User: What is the target, and where does the binder sit on it?

Advisor: It is a MoaD/ThiS family protein from Thermodesulfobacteriota, possibly a single domain of it. The binder, a nanobody, sits where a helix lies beside a strand and loop, on a hydrophobic patch edged by acidic side chains. None of these binders has been made or assayed, so all structures and outcomes are computed rather than measured.

User: The target sequence is: MKIRTHAPLDKIMGPAKELTFQTPIPLSDLLRFLMEETPELKPYAGFRPGDVQPYGLLVWRGGKLLTLSDVVNPMDELEMIPMVAGG

The starting nanobody is: QVQLVESGGGLVQTGDSLRLSCAASGRTSSLIYMGWFRQAPGKERELVAAINLRVGVTYYADFAKGRFTISRDNAKNMLYLRMSSLKPEDTAVYYCAARDYPGPADYEEEYDYWGQGTQVTVSS

Structure prediction before any mutation:
Amino acid sequence: MKIRTHAPLDKIMGPAKELTFQTPIPLSDLLRFLMEETPELKPYAGFRPGDVQPYGLLVWRGGKLLTLSDVVNPMDELEMIPMVAGG
Amino acid sequence: QVQLVESGGGLVQTGDSLRLSCAASGRTSSLIYMGWFRQAPGKERELVAAINLRVGVTYYADFAKGRFTISRDNAKNMLYLRMSSLKPEDTAVYYCAARDYPGPADYEEEYDYWGQGTQVTVSS
Repeated sequence: MKIRTHAPLDKIMGPAKELTFQTPIPLSDLLRFLMEETPELKPYAGFRPGDVQPYGLLVWRGGKLLTLSDVVNPMDELEMIPMVAGG
Repeated sequence: QVQLVESGGGLVQTGDSLRLSCAASGRTSSLIYMGWFRQAPGKERELVAAINLRVGVTYYADFAKGRFTISRDNAKNMLYLRMSSLKPEDTAVYYCAARDYPGPADYEEEYDYWGQGTQVTVSS
């Protein structure tokens, strides 16, 4: 999996991240893993049980906005865009 | 606690393949990472590969990339290391290791549970 990030996420987790895994997982599980490894992501990638979207992050796959319950695949290329509402 | 038992080591020739196995028992549901470390005579123990048990993200040392594959069977509590294109420099004792918290996968001091090791010897 390849993840491209946008500012300020590029300073938090790098402009790109490559992950190797074997089986598809929910987006929620991917974000929990990223937050456990990089706690500074929590303001962006955090969510509560039952949420459809994380608090401050848009995750795109091939021009589609993913929800937390969407499954991501090992060969997916994702784009992570911080939500800039109100700045 | 957690017990780890390695198997599958032995004497092989350069270019051979070998699969190591690690059986985990005890309180395995709390584990976050499992990995393989190796120690050659006179050298420090080093990471070979590790896997995050919740999401299956894998990590490899540079020497292992393209030659070694870590995998896990969650139903059997087994960890595997498939080694191919083996070289004399791969000769070492291989250790299975586990830990129950997140963090950098390659820091051996962060792994609390260790097997006794299995010898791999690669002859020229």

How do they meet?

Advisor: Mostly through CDR2. With residues numbered sequentially along each chain, the binder's N52, V55 and V57 gather around target F33, with V55 also reaching I25 and D29, and V57 reaching F21. Binder R54 forms a salt bridge with target E36, and T58 hydrogen-bonds to target T20. From the other loops, Y33 in CDR1 hydrogen-bonds to target E37, and P102 in CDR3 rests against E36.

User: The first round mutates the binder with G56->E/G103->D. What happens?

Advisor: The pair is predicted to be severely damaging. G56 in CDR2 only grazes target T20, F21 and Q22, as G103 in CDR3 does E37, and the variant has no reliable placement. Added negative charge near an acidic helix or lost glycine flexibility could be responsible, but neither mutation is isolated.

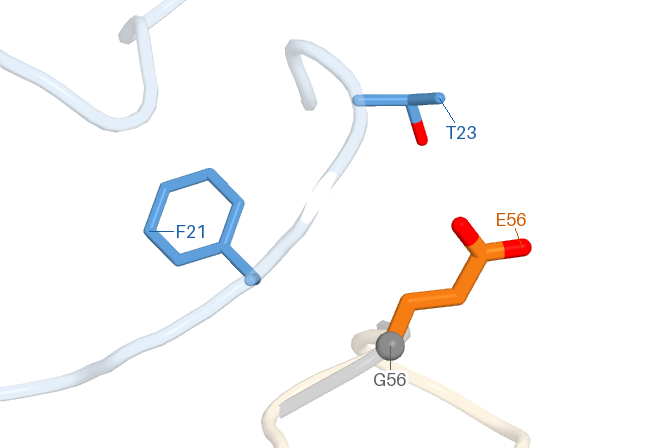
G56->E is overlaid on the earlier pose near target F21 and T23, with the old side chain gray, the new one orange and target residues blue. Each close-up shows one of several predicted models, with close polar atoms joined by dashes; the description keeps to bonds found in a majority of the models.

User: What about T58->Y in CDR2?

Advisor: Predicted binding weakens sharply. Threonine pairs its backbone with that of target T20 and also hydrogen-bonds to it through its side chain. With tyrosine, no convincing complex emerges, perhaps because the rigid ring fits poorly beside that pairing.

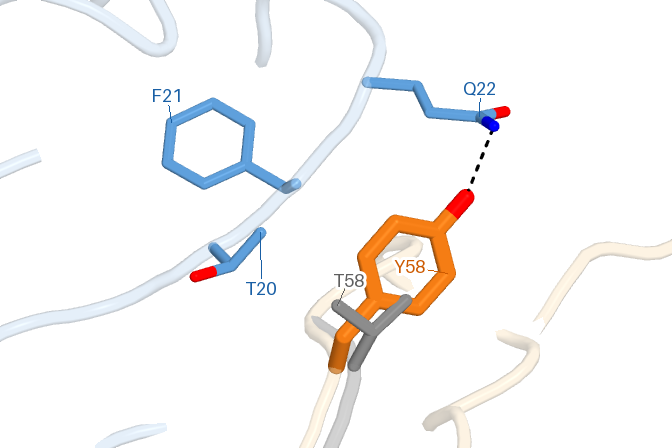
T58->Y is shown with target T20, F21 and Q22.

User: And R54->I?

Advisor: The modelled interface deteriorates badly. Isoleucine cannot replace arginine's salt bridge to target E36, and the nanobody's position becomes uncertain. This suggests that the charge pair helps anchor CDR2.

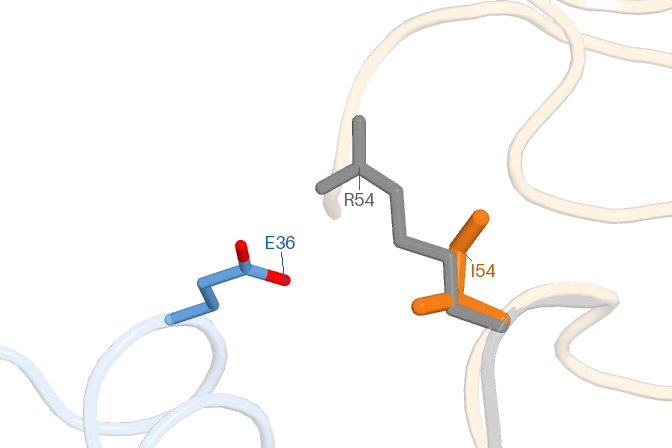
R54->I is overlaid on the earlier pose beside target E36.

User: How does T58->M fare?

Advisor: It is predicted to be advantageous and joins the running best. Methionine keeps the backbone hydrogen bond to target T20 and trades the side-chain one for packing against T20, F21 and Q22. Its flexible chain can probably settle along this loop in a way that tyrosine's ring cannot.

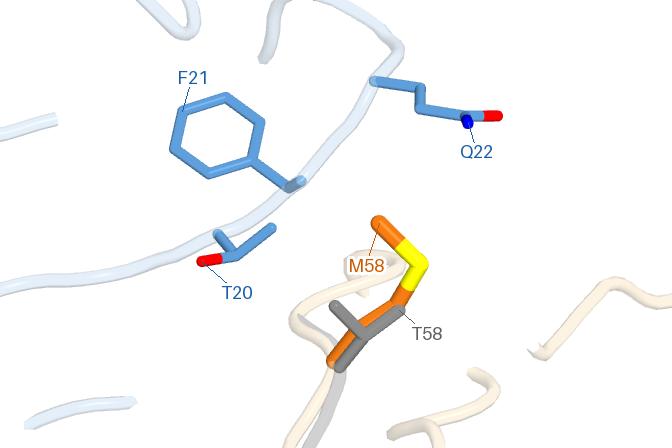
T58->M appears alongside target T20, F21 and Q22.

User: What does V57->L do on that background?

Advisor: It is predicted to weaken binding greatly. Valine sits against target F21 and F33, whereas the leucine variant finds no dependable pose. Both are hydrophobic, so shape is the likely issue: leucine branches farther from the backbone.

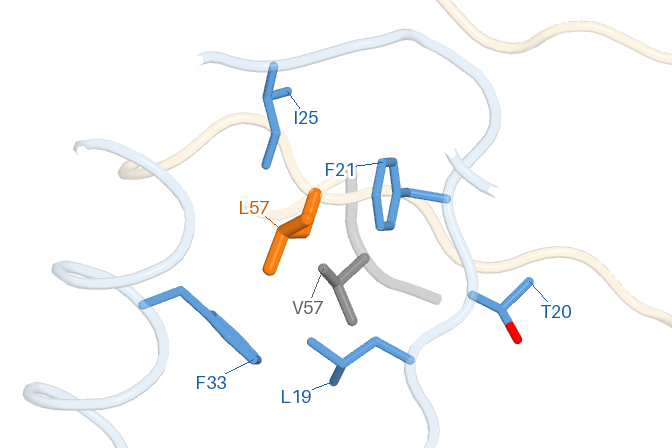
V57->L is shown among target L19, T20, F21, I25 and F33.

User: What comes of P104->K in CDR3?

Advisor: The modelled interface improves, and the mutation is carried forward. Lysine, like proline, only brushes target E37, and binder Y33 loses its hydrogen bond to that residue, so the contacts do not explain the gain. Longer-range attraction to the acidic helix is one possibility.

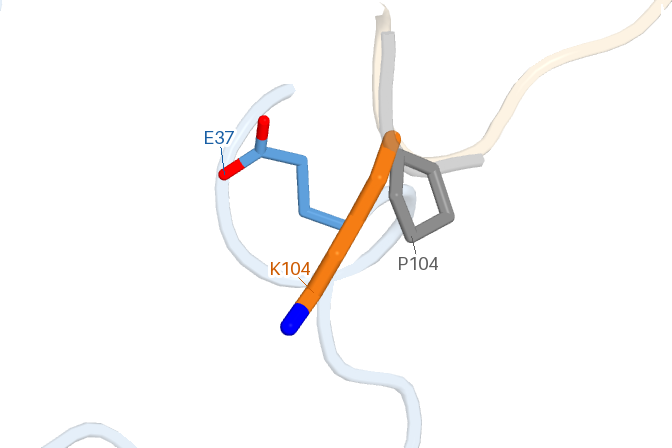
P104->K is drawn with target E37.

User: How about G56->Y?

Advisor: This is predicted to be very damaging. Glycine skims target T20 and F21, and tyrosine adds only a faint touch on Q22. Those contacts hardly account for the loss, but the loop may need a backbone shape that glycine adopts most easily.

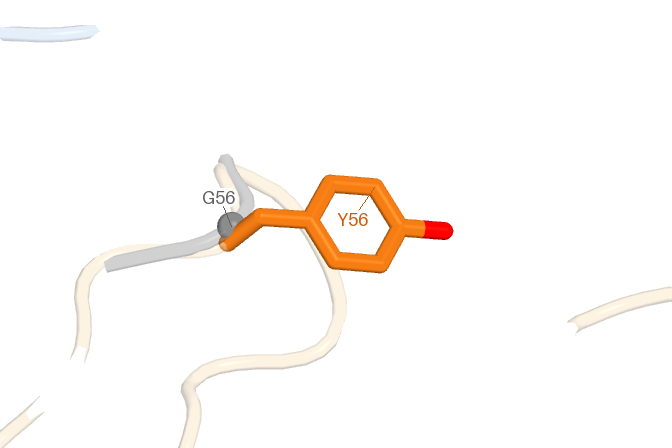
G56->Y is shown with no target residue near enough to draw.

User: And G56->P/V57->I together?

Advisor: The modelled interface deteriorates greatly. Proline grazes target T20 and F21 as glycine does, while isoleucine adds L19 to valine's contacts with F21 and F33. Nearby, binder V55 loses its packing against target I25. The loop may be distorted, though this round alone cannot say which mutation is responsible.

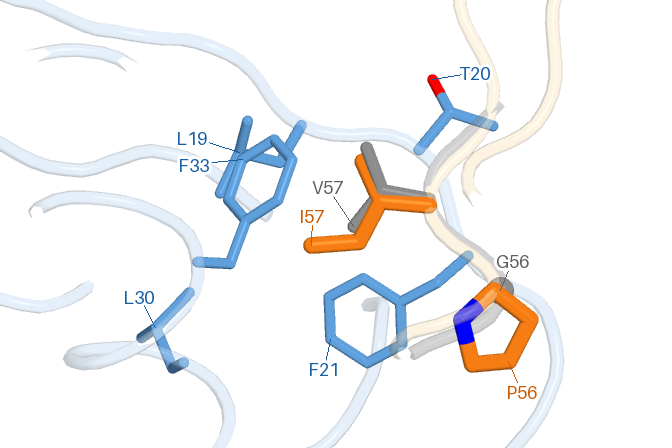
G56->P/V57->I appears with target L19, T20, F21, L30 and F33.

User: What follows from N52->L?

Advisor: Binding is predicted to be far weaker. Asparagine lies against target F33, and with leucine the nanobody cannot be placed with confidence. A greasy side chain might seem suited to a phenyl ring, but this spot may need asparagine's compact, polar amide.

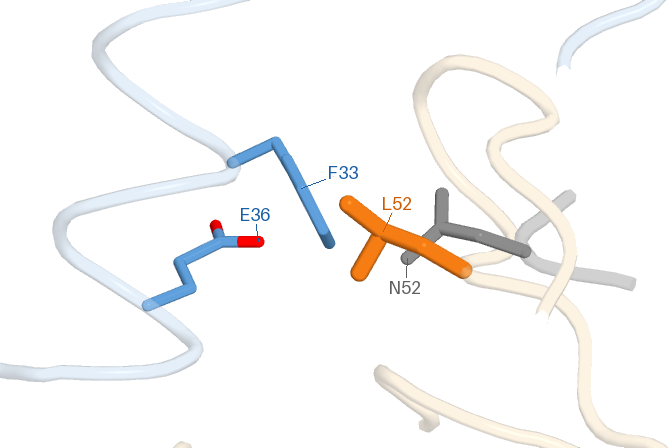
N52->L is shown beside target F33 and E36.

User: What happens with G56->V?

Advisor: It is predicted to be highly damaging. Glycine's light touch on target T20 and F21 gives way to an uncertain pose. Since valine and tyrosine both fare poorly, the loop probably depends on glycine's small size or backbone freedom.

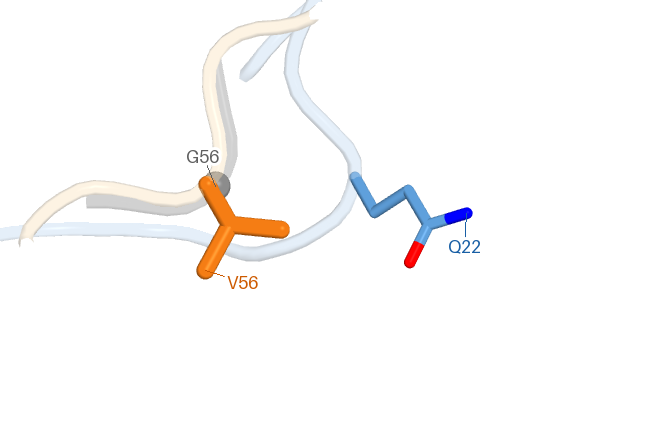
G56->V is drawn with target Q22.

User: And N52->V?

Advisor: Predicted binding weakens, though less than with leucine. Valine still packs against target F33, so the contacts leave the loss unexplained. Both replacements remove the amide, which may help organize CDR2.

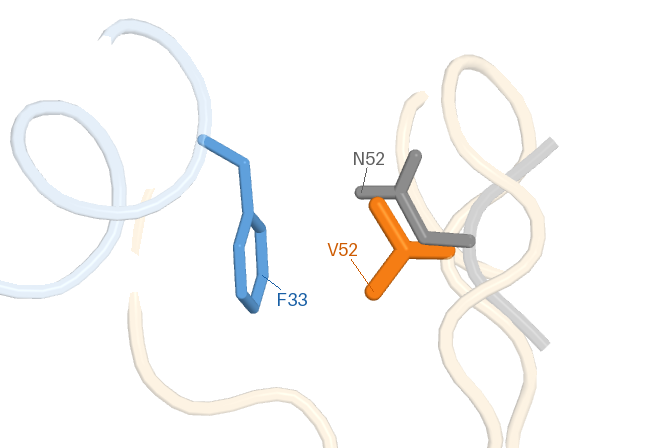
N52->V appears next to target F33.

User: What is the effect of P102->L/G103->A?

Advisor: The modelled interface deteriorates markedly. Leucine keeps proline's contact with target E36, but alanine loses glycine's glancing contacts with E36 and E37. Replacing a proline-glycine pair could reshape CDR3, although the two effects cannot be separated.

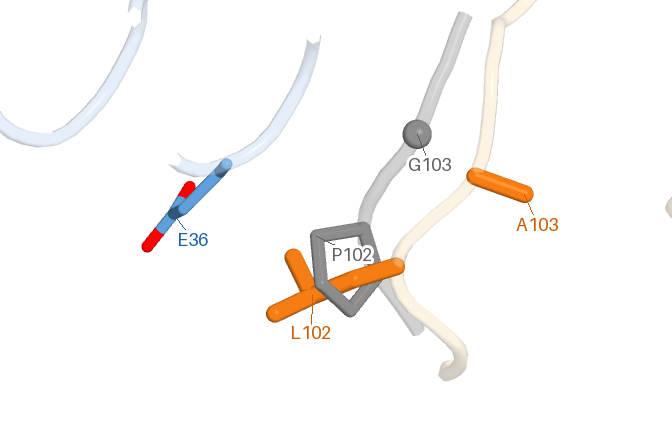
P102->L/G103->A is shown with target E36.

User: How does Y33->D/P102->Y turn out?

Advisor: It is predicted to weaken binding severely. In the running best, binder Y33 lightly touches target F33 and E37, and P102 leans on E36. The variant has no trustworthy pose. Aspartate may be repelled by the acidic helix, or CDR3 may miss proline's rigidity.

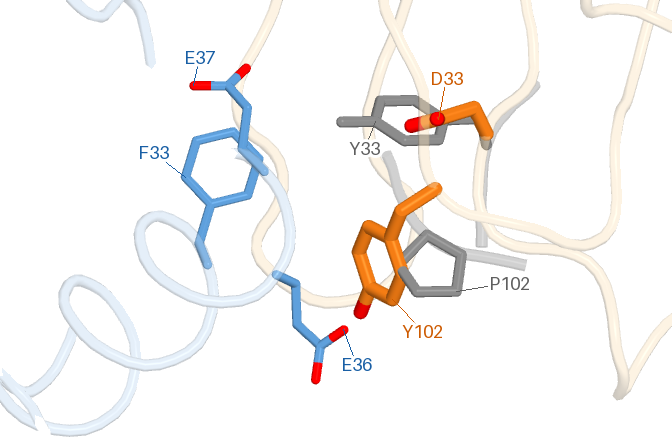
Y33->D/P102->Y is drawn with target F33, E36 and E37.

User: And P102->F/K104->E?

Advisor: This combination is predicted to be strongly damaging. Phenylalanine still meets target E36, but glutamate loses lysine's slight contact with E37, and binder V55 stops packing against target I25 and D29. Charge repulsion is plausible, though the loss of proline could matter too.

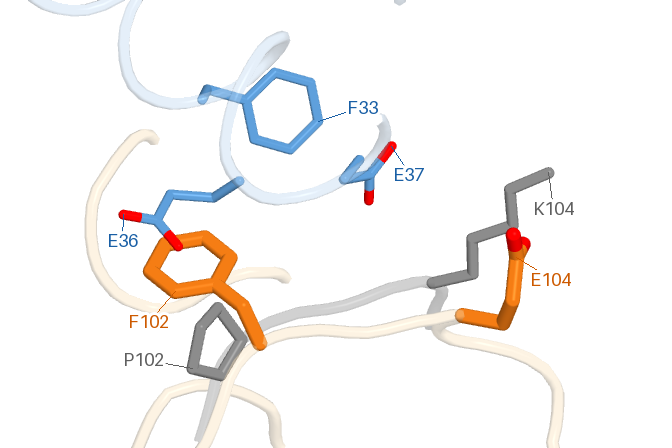
P102->F/K104->E appears with target F33, E36 and E37.

User: What does V57->I do alone?

Advisor: It is predicted to strengthen binding and enters the running best. Isoleucine retains target F21 and F33 and reaches L19, while binder K104 now packs against target E37. Unlike leucine, it keeps valine's branch next to the backbone, which probably lets it extend without upsetting the fit. This also points to G56->P as the harmful part of the earlier pair.

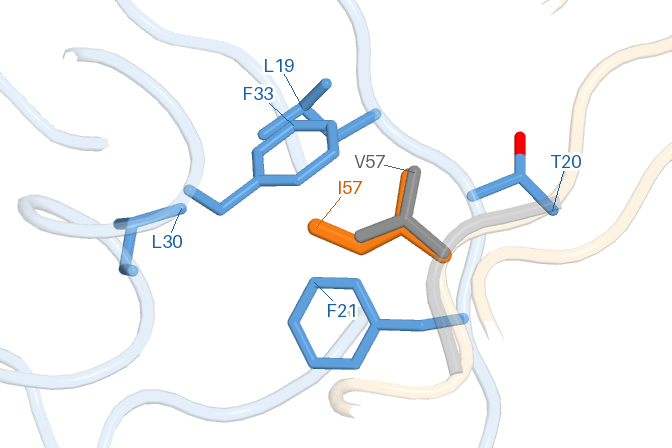
V57->I is shown among target L19, T20, F21, L30 and F33.

User: What about Y101->H/Y107->K in CDR3?

Advisor: The modelled interface improves, and both mutations are kept. Neither position makes a lasting contact with the target before or after, so direct interactions offer no explanation. Loop shape or added positive charge might contribute, but neither mutation can take the credit alone.

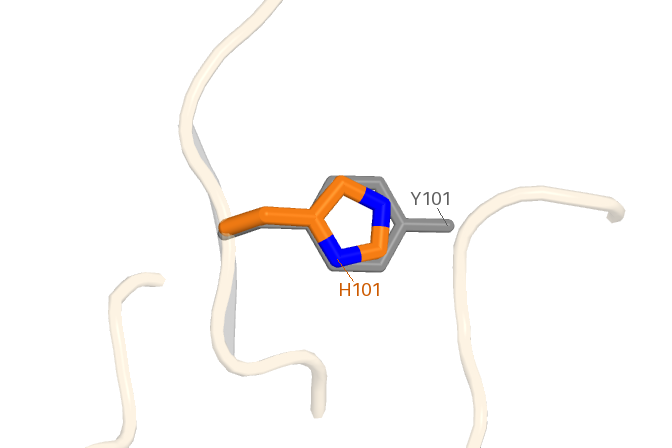
Y101->H is shown with no target residue within drawing distance.

User: Which design is best overall?

Advisor: The one carrying V57->I/T58->M/Y101->H/P104->K/Y107->K. Its modelled interface is confident and greatly improved over the start.

Its sequence is: QVQLVESGGGLVQTGDSLRLSCAASGRTSSLIYMGWFRQAPGKERELVAAINLRVGIMYYADFAKGRFTISRDNAKNMLYLRMSSLKPEDTAVYYCAARDHPGKADKEEEYDYWGQGTQVTVSS

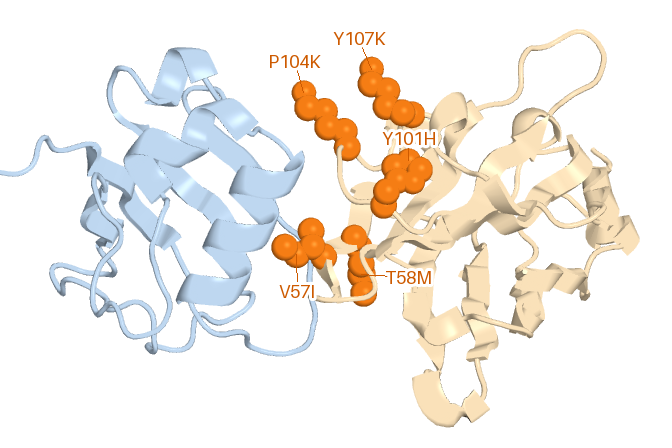
The whole final complex has the target in pale blue and the binder in pale orange, with side chains that differ from the start as orange spheres.

User: What does this target want from a binder?

Advisor: The predictions favor a CDR2 closely fitted to the hydrophobic patch. Binder N52, compact and polar, lies against target F33, and V55 covers I25, D29 and F33. A beta-branched side chain at binder position 57, preferably isoleucine, spans target L19, F21 and F33. Flexible M58 packs against target T20 and Q22 while keeping the backbone pairing with T20.

Along the acidic helix, they favor positive or hydrogen-bonding partners. Binder R54 forms the salt bridge with target E36, which P102 also contacts, and K104 rests against target E37. The unmutated binder Y59 hydrogen-bonds to E37 and packs against F33.

They disfavor replacing binder G56, losing the charge at 54, aliphatic residues at 52, leucine at 57 and tyrosine at 58. Adding acidic residues or replacing P102 or G103 also looks unfavorable, although that evidence comes only from paired mutations.